The target is a bacterial putative pre-16S rRNA nuclease.

Target sequence: MVALALDIGEVRIGIAASDRSGRVAAPVKVLPAAEVEAVSRSFRTILEDYEPDILVCGLPRTLAGEEGPQAARVRDVARRVAEQTGIPIAFTDERLSSAEAKRILRAEGLSERKMRGKVDMIAASLFLQSWLDARAERSGTADGRPCPSLHERTDRGERIP

Starting binder sequence: NEKAEELKKELEEISEILPSAPKEEKERMIDYKLYLAIQLANVIAKDPELREKYKETIRNILKKIDEVEEQQ

Co-folded model of the target and the binder:
Amino acid sequence: MVALALDIGEVRIGIAASDRSGRVAAPVKVLPAAEVEAVSRSFRTILEDYEPDILVCGLPRTLAGEEGPQAARVRDVARRVAEQTGIPIAFTDERLSSAEAKRILRAEGLSERKMRGKVDMIAASLFLQSWLDARAERSGTADGRPCPSLHERTDRGERIP
Amino acid sequence: NEKAEELKKELEEISEILPSAPKEEKERMIDYKLYLAIQLANVIAKDPELREKYKETIRNILKKIDEVEEQQ
Repeated sequence: MVALALDIGEVRIGIAASDRSGRVAAPVKVLPAAEVEAVSRSFRTILEDYEPDILVCGLPRTLAGEEGPQAARVRDVARRVAEQTGIPIAFTDERLSSAEAKRILRAEGLSERKMRGKVDMIAASLFLQSWLDARAERSGTADGRPCPSLHERTDRGERIP
Repeated sequence: NEKAEELKKELEEISEILPSAPKEEKERMIDYKLYLAIQLANVIAKDPELREKYKETIRNILKKIDEVEEQQ
């Protein structure tokens, strides 16, 4: 399973991808938001190279832990991308970990130039990695698959509990 | 803990190789060093004890990046 993460911002979208085993996330690119939303050639090339089975989008939350206007925007953009590409979308709350990591780095002296230019695709890879790890824990393996047995094997006509 | 120590070790290895690298490779190595620093920050972000343990490591890494860039 290949997952492609989108860190959806107003101006830029950070992109990361998993390996084919769904174990390791790596940063891919930062694209203008409009090019991702329109599924322009730059984004289409990434989809062709990685052939993702699922898109993973981080949801921002307010300090109170609620979804605010920015989360609604993320859901809107993600839905439009999914309709144009036919790729299913999952949402994750792991953006808080990435935001805290950015804050730690800024507090310890990371330059604003590096924060803006490269960090968004790295942030996407970090919340994608957290999402992959959480899936592996639910399955009881380091494999990125959810529960690999039981309910989904029905080609023999067996009863499914 | 173990993942944070692995990241720290890899960051130290890169810092030793970086000064002798070809000019075009230096930018990639700095980017990879930044990638590892962000991973370390993410691993420790939710644990206050780990944040304190690795705070100096992160600070030193970022200072070294700035020092290399200033000399260029």

All structures and binding outcomes described here were predicted by computation, not measured.

## Step 1: A37K and R59K

The A37K, R59K variant showed far poorer predicted binding than the starting design. Binder Ala37, on helix 2, had only grazed target Leu105, while Arg59, on helix 3, had formed a salt bridge with target Glu108. The variant could not be placed reliably on the target, so neither lysine could be singled out. The start remained the working design.

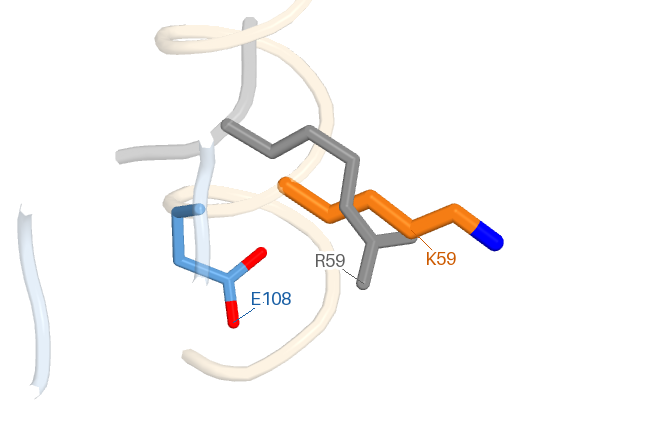
R59K overlaid on the earlier design's pose beside target Glu108, with the old side chain gray, the new one orange and the target blue. Throughout, dashed lines are the polar contacts of just the one model drawn; a bond that most other predictions lack is treated as absent in the text.

## Step 2: D31Q

The modeled complex suggested that D31Q left binding about the same. Binder Asp31, on helix 2, had paired with target Lys118, whereas the neutral glutamine only brushed target Pro27, Met121 and Ile122. Binder Glu69 picked up a salt bridge to Lys118, which may have offset the loss. The replacement was not kept.

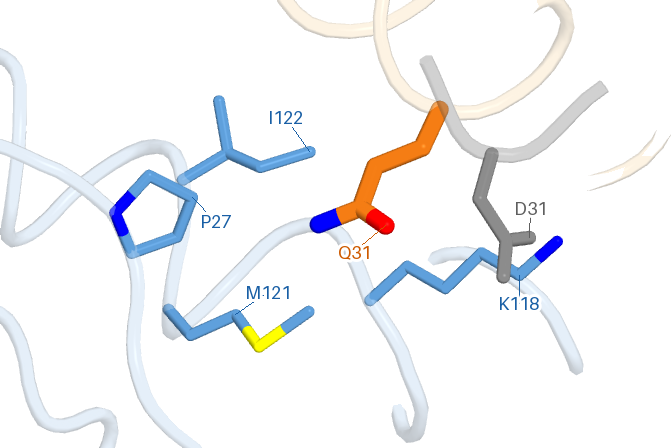
D31Q with target Pro27, Lys118, Met121 and Ile122.

## Step 3: I38V and R51H

Swapping in I38V and R51H was predicted to leave an about equally good binder. On helix 2, binder Ile38 had touched target Leu105, Val119, Ile122 and Leu126, but the shorter valine reached only Ile122. On helix 3, histidine traded the arginine's salt bridge with target Glu100 for a hydrogen bond to Glu108. New packing between binder Ile44 and target Ile104 perhaps compensated. Neither replacement was retained.

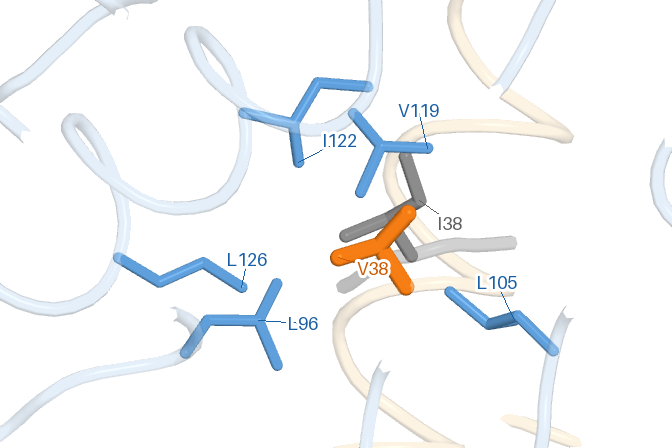
I38V with target Leu105, Val119, Ile122 and Leu126.

## Step 4: D31N and Y35F

Per the model, D31N with Y35F greatly enhanced recognition of the target. The binder shifted its pose: where Tyr35 on helix 2 had rested on target Ile122, Phe35 lay against Ala25, Pro27, Ser125 and Leu126. Binder Asn31 exchanged the salt bridge to target Lys118 for a hydrogen bond and packed against Pro27 and Met121.

Removing the hydroxyl plausibly let the ring settle into a largely nonpolar site, although neither replacement was tested alone. Both entered the working design.

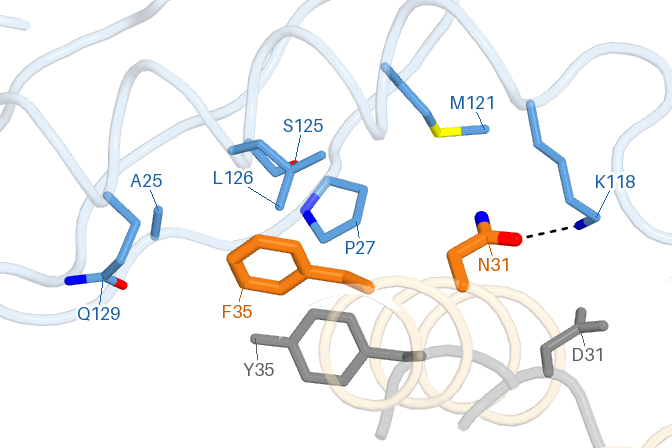
Y35F and D31N with target Ala25, Pro27, Lys118, Met121, Ser125 and Leu126.

## Step 5: R59Y and L62V

Helix 3 was altered by R59Y and L62V, and the binder's predicted grip loosened. Binder Arg59 had leaned on target Glu108, which the tyrosine scarcely reached. Binder Val62 kept the leucine's contacts with target Glu108, Gly109 and Leu110 but lost Lys114. Thinner packing at either position could have been responsible, and the pair was dropped.

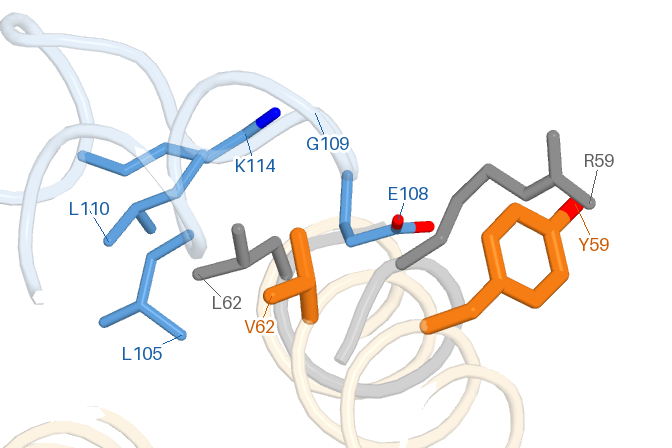
L62V and R59Y with target Glu108, Gly109, Leu110 and Lys114.

## Step 6: R59E

The R59E variant showed poorer computed binding than the working design. Binder Glu59 still lay against target Glu108, as the arginine had, but now brought two negative charges together. Repulsion was the likely cost, showing how a contact can survive while its chemistry turns unfavorable. Arg59 stayed.

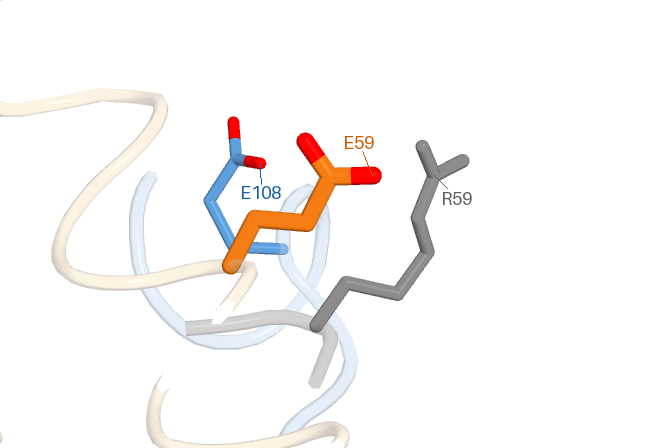
R59E beside target Glu108.

## Step 7: A37Y

Modeling suggested that A37Y sharply loosened binding. Binder Ala37 had made only glancing contact with target Leu105, and the tyrosine variant yielded no trustworthy complex. A bulky, rigid ring may not have fitted here, though there were no contacts to confirm this. The working design was unchanged.

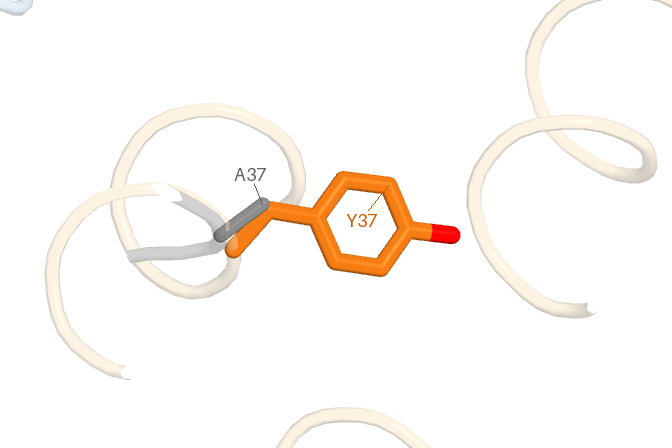
A37Y, with no target residue near enough to be drawn.

## Step 8: I38F

Swapping in I38F gave a stronger predicted binder. In the working design, binder Ile38 had touched target Leu105 and Leu126. Phenylalanine kept both and extended to Leu110, Met115 and Ile122, so the larger ring apparently filled this hydrophobic pocket more completely. Salt bridges also appeared from binder Glu27 to target Lys118 and from binder Arg51 to target Glu100. I38F was carried forward.

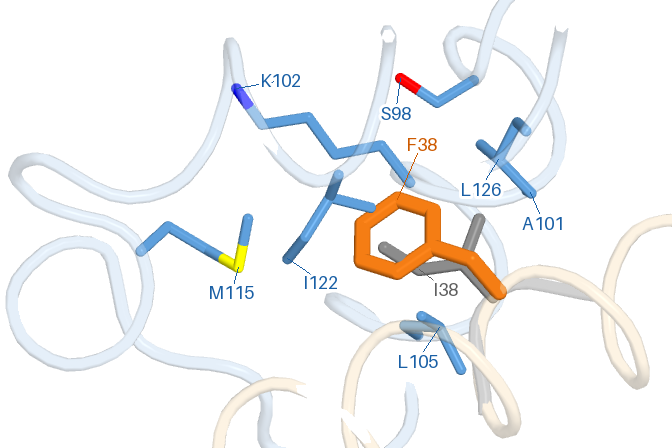
I38F with target Leu105, Met115, Ile122 and Leu126.

## Step 9: F38D

Per the model, F38D probably impaired recognition. Of the hydrophobic target residues around binder Phe38, aspartate retained only Leu105. Both it and binder Asn42 formed hydrogen bonds to target Ser97, but these seemingly could not repay the lost packing and the cost of placing a charge near nonpolar side chains. Phe38 was kept.

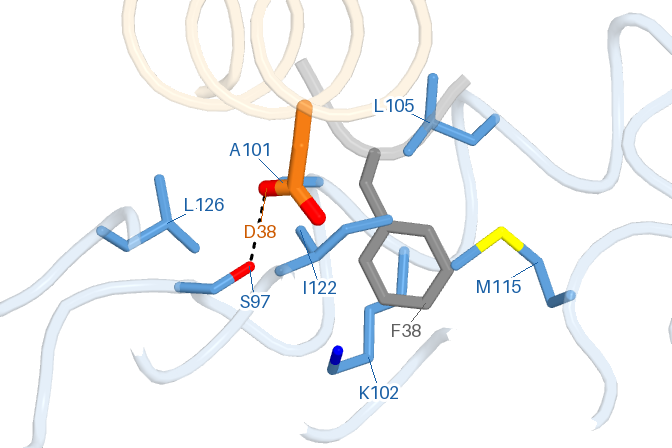
F38D with target Ser97, Leu105, Met115, Ile122 and Leu126.

## Step 10: A37L

The binder was altered by A37L, which tightened its modeled grip. Leucine packed against target Leu105, which alanine had hardly reached, and binder Glu69 gained a salt bridge to target Lys114. Set beside the earlier tyrosine and lysine variants, this suggested that position 37 suited a moderately sized aliphatic group, rather than bulk of any kind. A37L joined the working design.

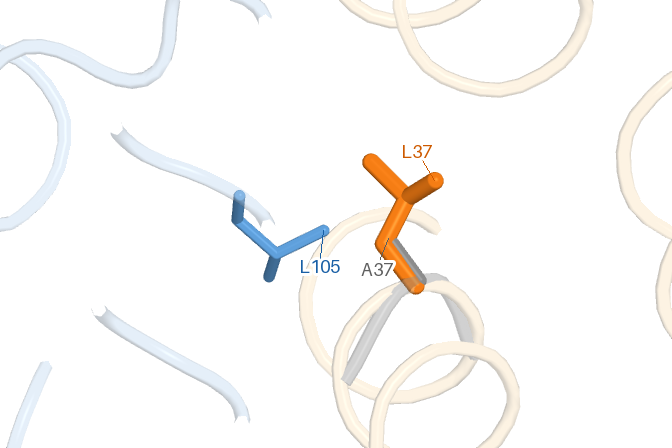
A37L beside target Leu105.

## Step 11: E27Q

The E27Q variant showed essentially unchanged predicted binding. Binder Glu27, on helix 2, no longer had a persistent target contact in the working design, and glutamine merely skimmed target Lys118. The charge therefore seemed to contribute little, and the replacement was not adopted.

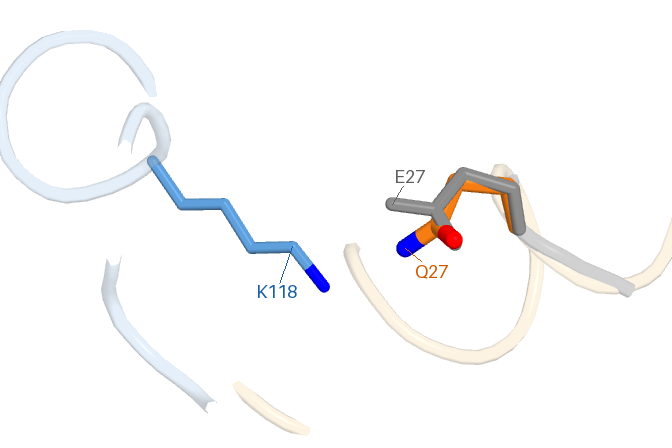
E27Q beside target Lys118.

## Step 12: F38Y

The modeled complex suggested that F38Y made little difference to binding. Tyrosine preserved the binder ring's contacts with target Lys102, Leu105, Leu110, Met115, Ile122 and Leu126, while losing Ser98 and Ala101. The pocket appeared to tolerate a hydroxyl so long as the ring still covered its hydrophobic core. The working design kept phenylalanine.

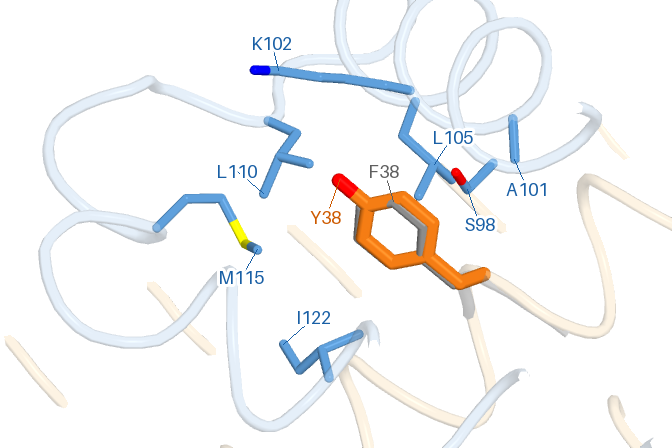
F38Y with target Lys102, Leu105, Leu110, Met115 and Ile122.

## Step 13: F35E

Swapping in F35E was predicted to leave a far weaker binder. Binder Phe35 had nestled among target Ala25, Pro27, Ser125, Leu126 and Gln129, whereas glutamate touched only Ile122. The pose moved, separating binder Asn31 from target Met121 and binder Tyr32 from target Ala26. The ring thus seemed to anchor its neighbors as well as itself, and it was retained.

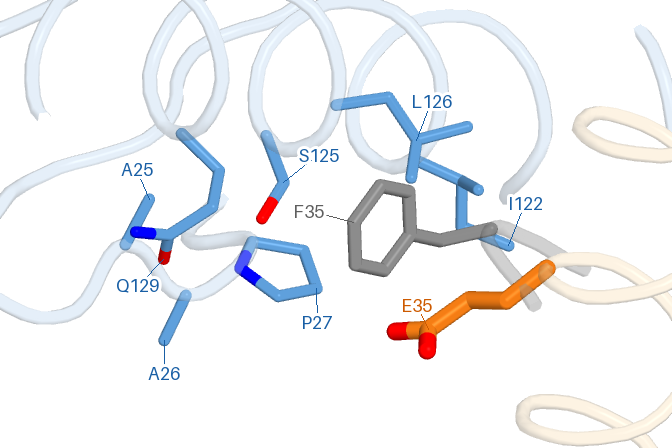
F35E with target Ala25, Pro27, Ile122, Ser125, Leu126 and Gln129.

## Step 14: I58H and R59H

Per the model, I58H with R59H severely impaired recognition. On helix 3, binder Ile58 had packed against target Leu105 and Glu108, and binder Arg59 had formed a salt bridge with that glutamate. Histidine, polar and mostly uncharged, would be expected to fill either role poorly. With no dependable pose for the variant, however, the cause remained uncertain. Both replacements were discarded.

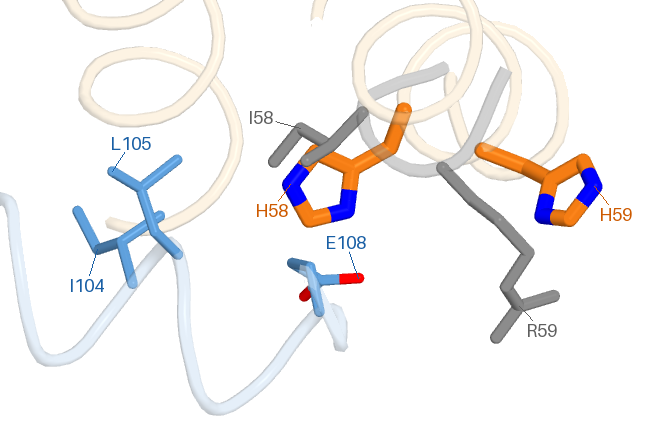
I58H and R59H with target Ile104, Leu105 and Glu108.

## Step 15: D66Y and E69F

The end of helix 3 was altered by D66Y and E69F, and the computed grip became much looser. Binder Asp66 and Glu69 had both formed salt bridges with target Lys114. Tyrosine instead touched that lysine and hydrogen-bonded to the backbone of target Gly109 and Ser111, while phenylalanine met target Lys118. Binder Phe38 also lost target Ala101 and Leu110. The new contacts apparently could not make up for the lost charge pairs and packing, so the acids stayed.

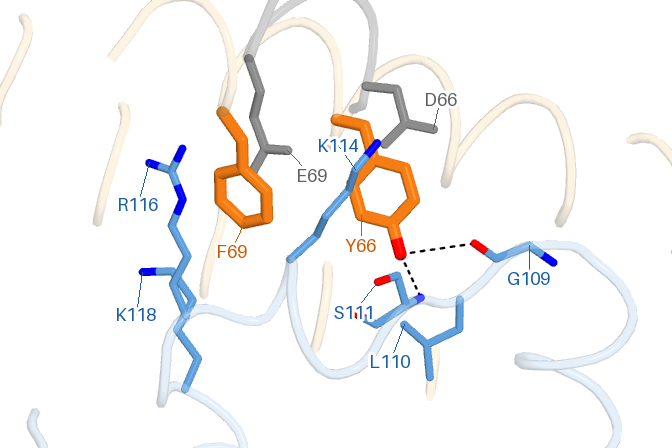
D66Y and E69F with target Gly109, Ser111, Lys114 and Lys118.

## Step 16: Y32D and N42L

The Y32D, N42L variant showed poorer predicted binding. On helix 2, binder Tyr32 had rested on target Ala26, which aspartate only grazed. Binder Leu42 packed against target Leu96, Ala101 and Leu126, where asparagine had made little contact, but binder Leu34 lost target Ile122. The losses may have outweighed the gain, though the two replacements could not be judged separately. Neither was kept.

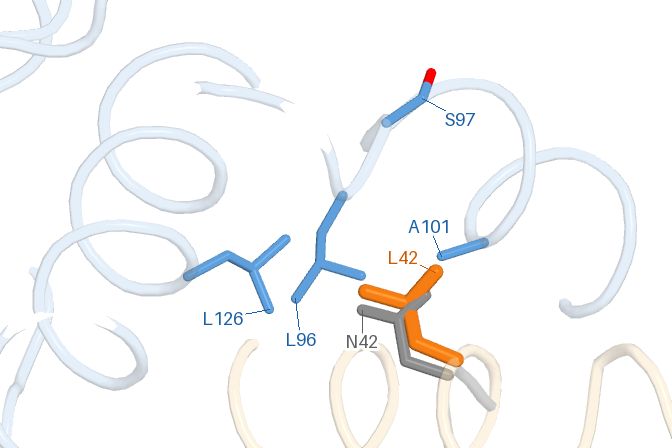
N42L with target Leu96, Ser97, Ala101 and Leu126.

## The final design and the target's preferences

The best design of the series carried D31N, Y35F, A37L and I38F. It was predicted to bind far better than the start, with a confidently modeled interface.

Final binder sequence: NEKAEELKKELEEISEILPSAPKEEKERMINYKLFLLFQLANVIAKDPELREKYKETIRNILKKIDEVEEQQ

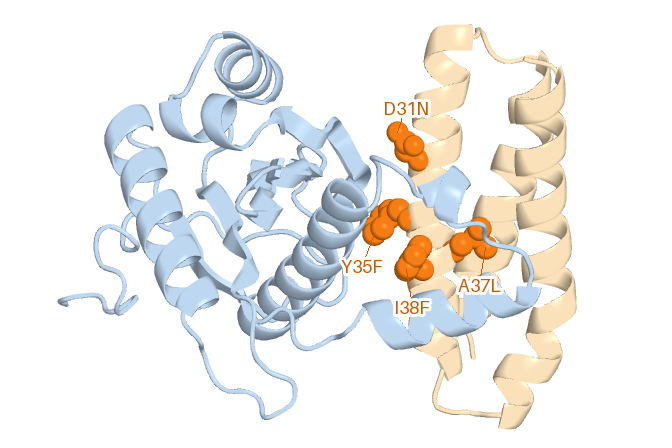
The whole final complex, with the target pale blue, the binder pale orange and the side chains that differ from the start as orange spheres.

The predictions favored a hydrophobic center on binder helix 2. This meant phenylalanine at 35 against target Ala25, Pro27 and Leu126, leucine at 37 against target Leu105, and phenylalanine or tyrosine at 38 in the pocket lined by target Leu105, Leu110, Met115, Ile122 and Leu126. At its edge, binder Asn31 hydrogen-bonded to target Lys118 and binder Tyr32 covered target Ala26, though neither contribution was isolated.

On helix 3, the predictions favored nonpolar packing from binder Ile58 and Leu62, flanked by complementary charges: arginine at 59 facing target Glu108, and acids at 66 and 69 facing target Lys114. Except at position 59, that evidence came only from paired replacements.

The clearest things to avoid, according to the models, were an acid at binder position 35, 38 or 59 and tyrosine at 37. Lysine at 37, histidines at 58 and 59, and aromatic rings at 66 and 69 also appeared in variants with much poorer predicted binding.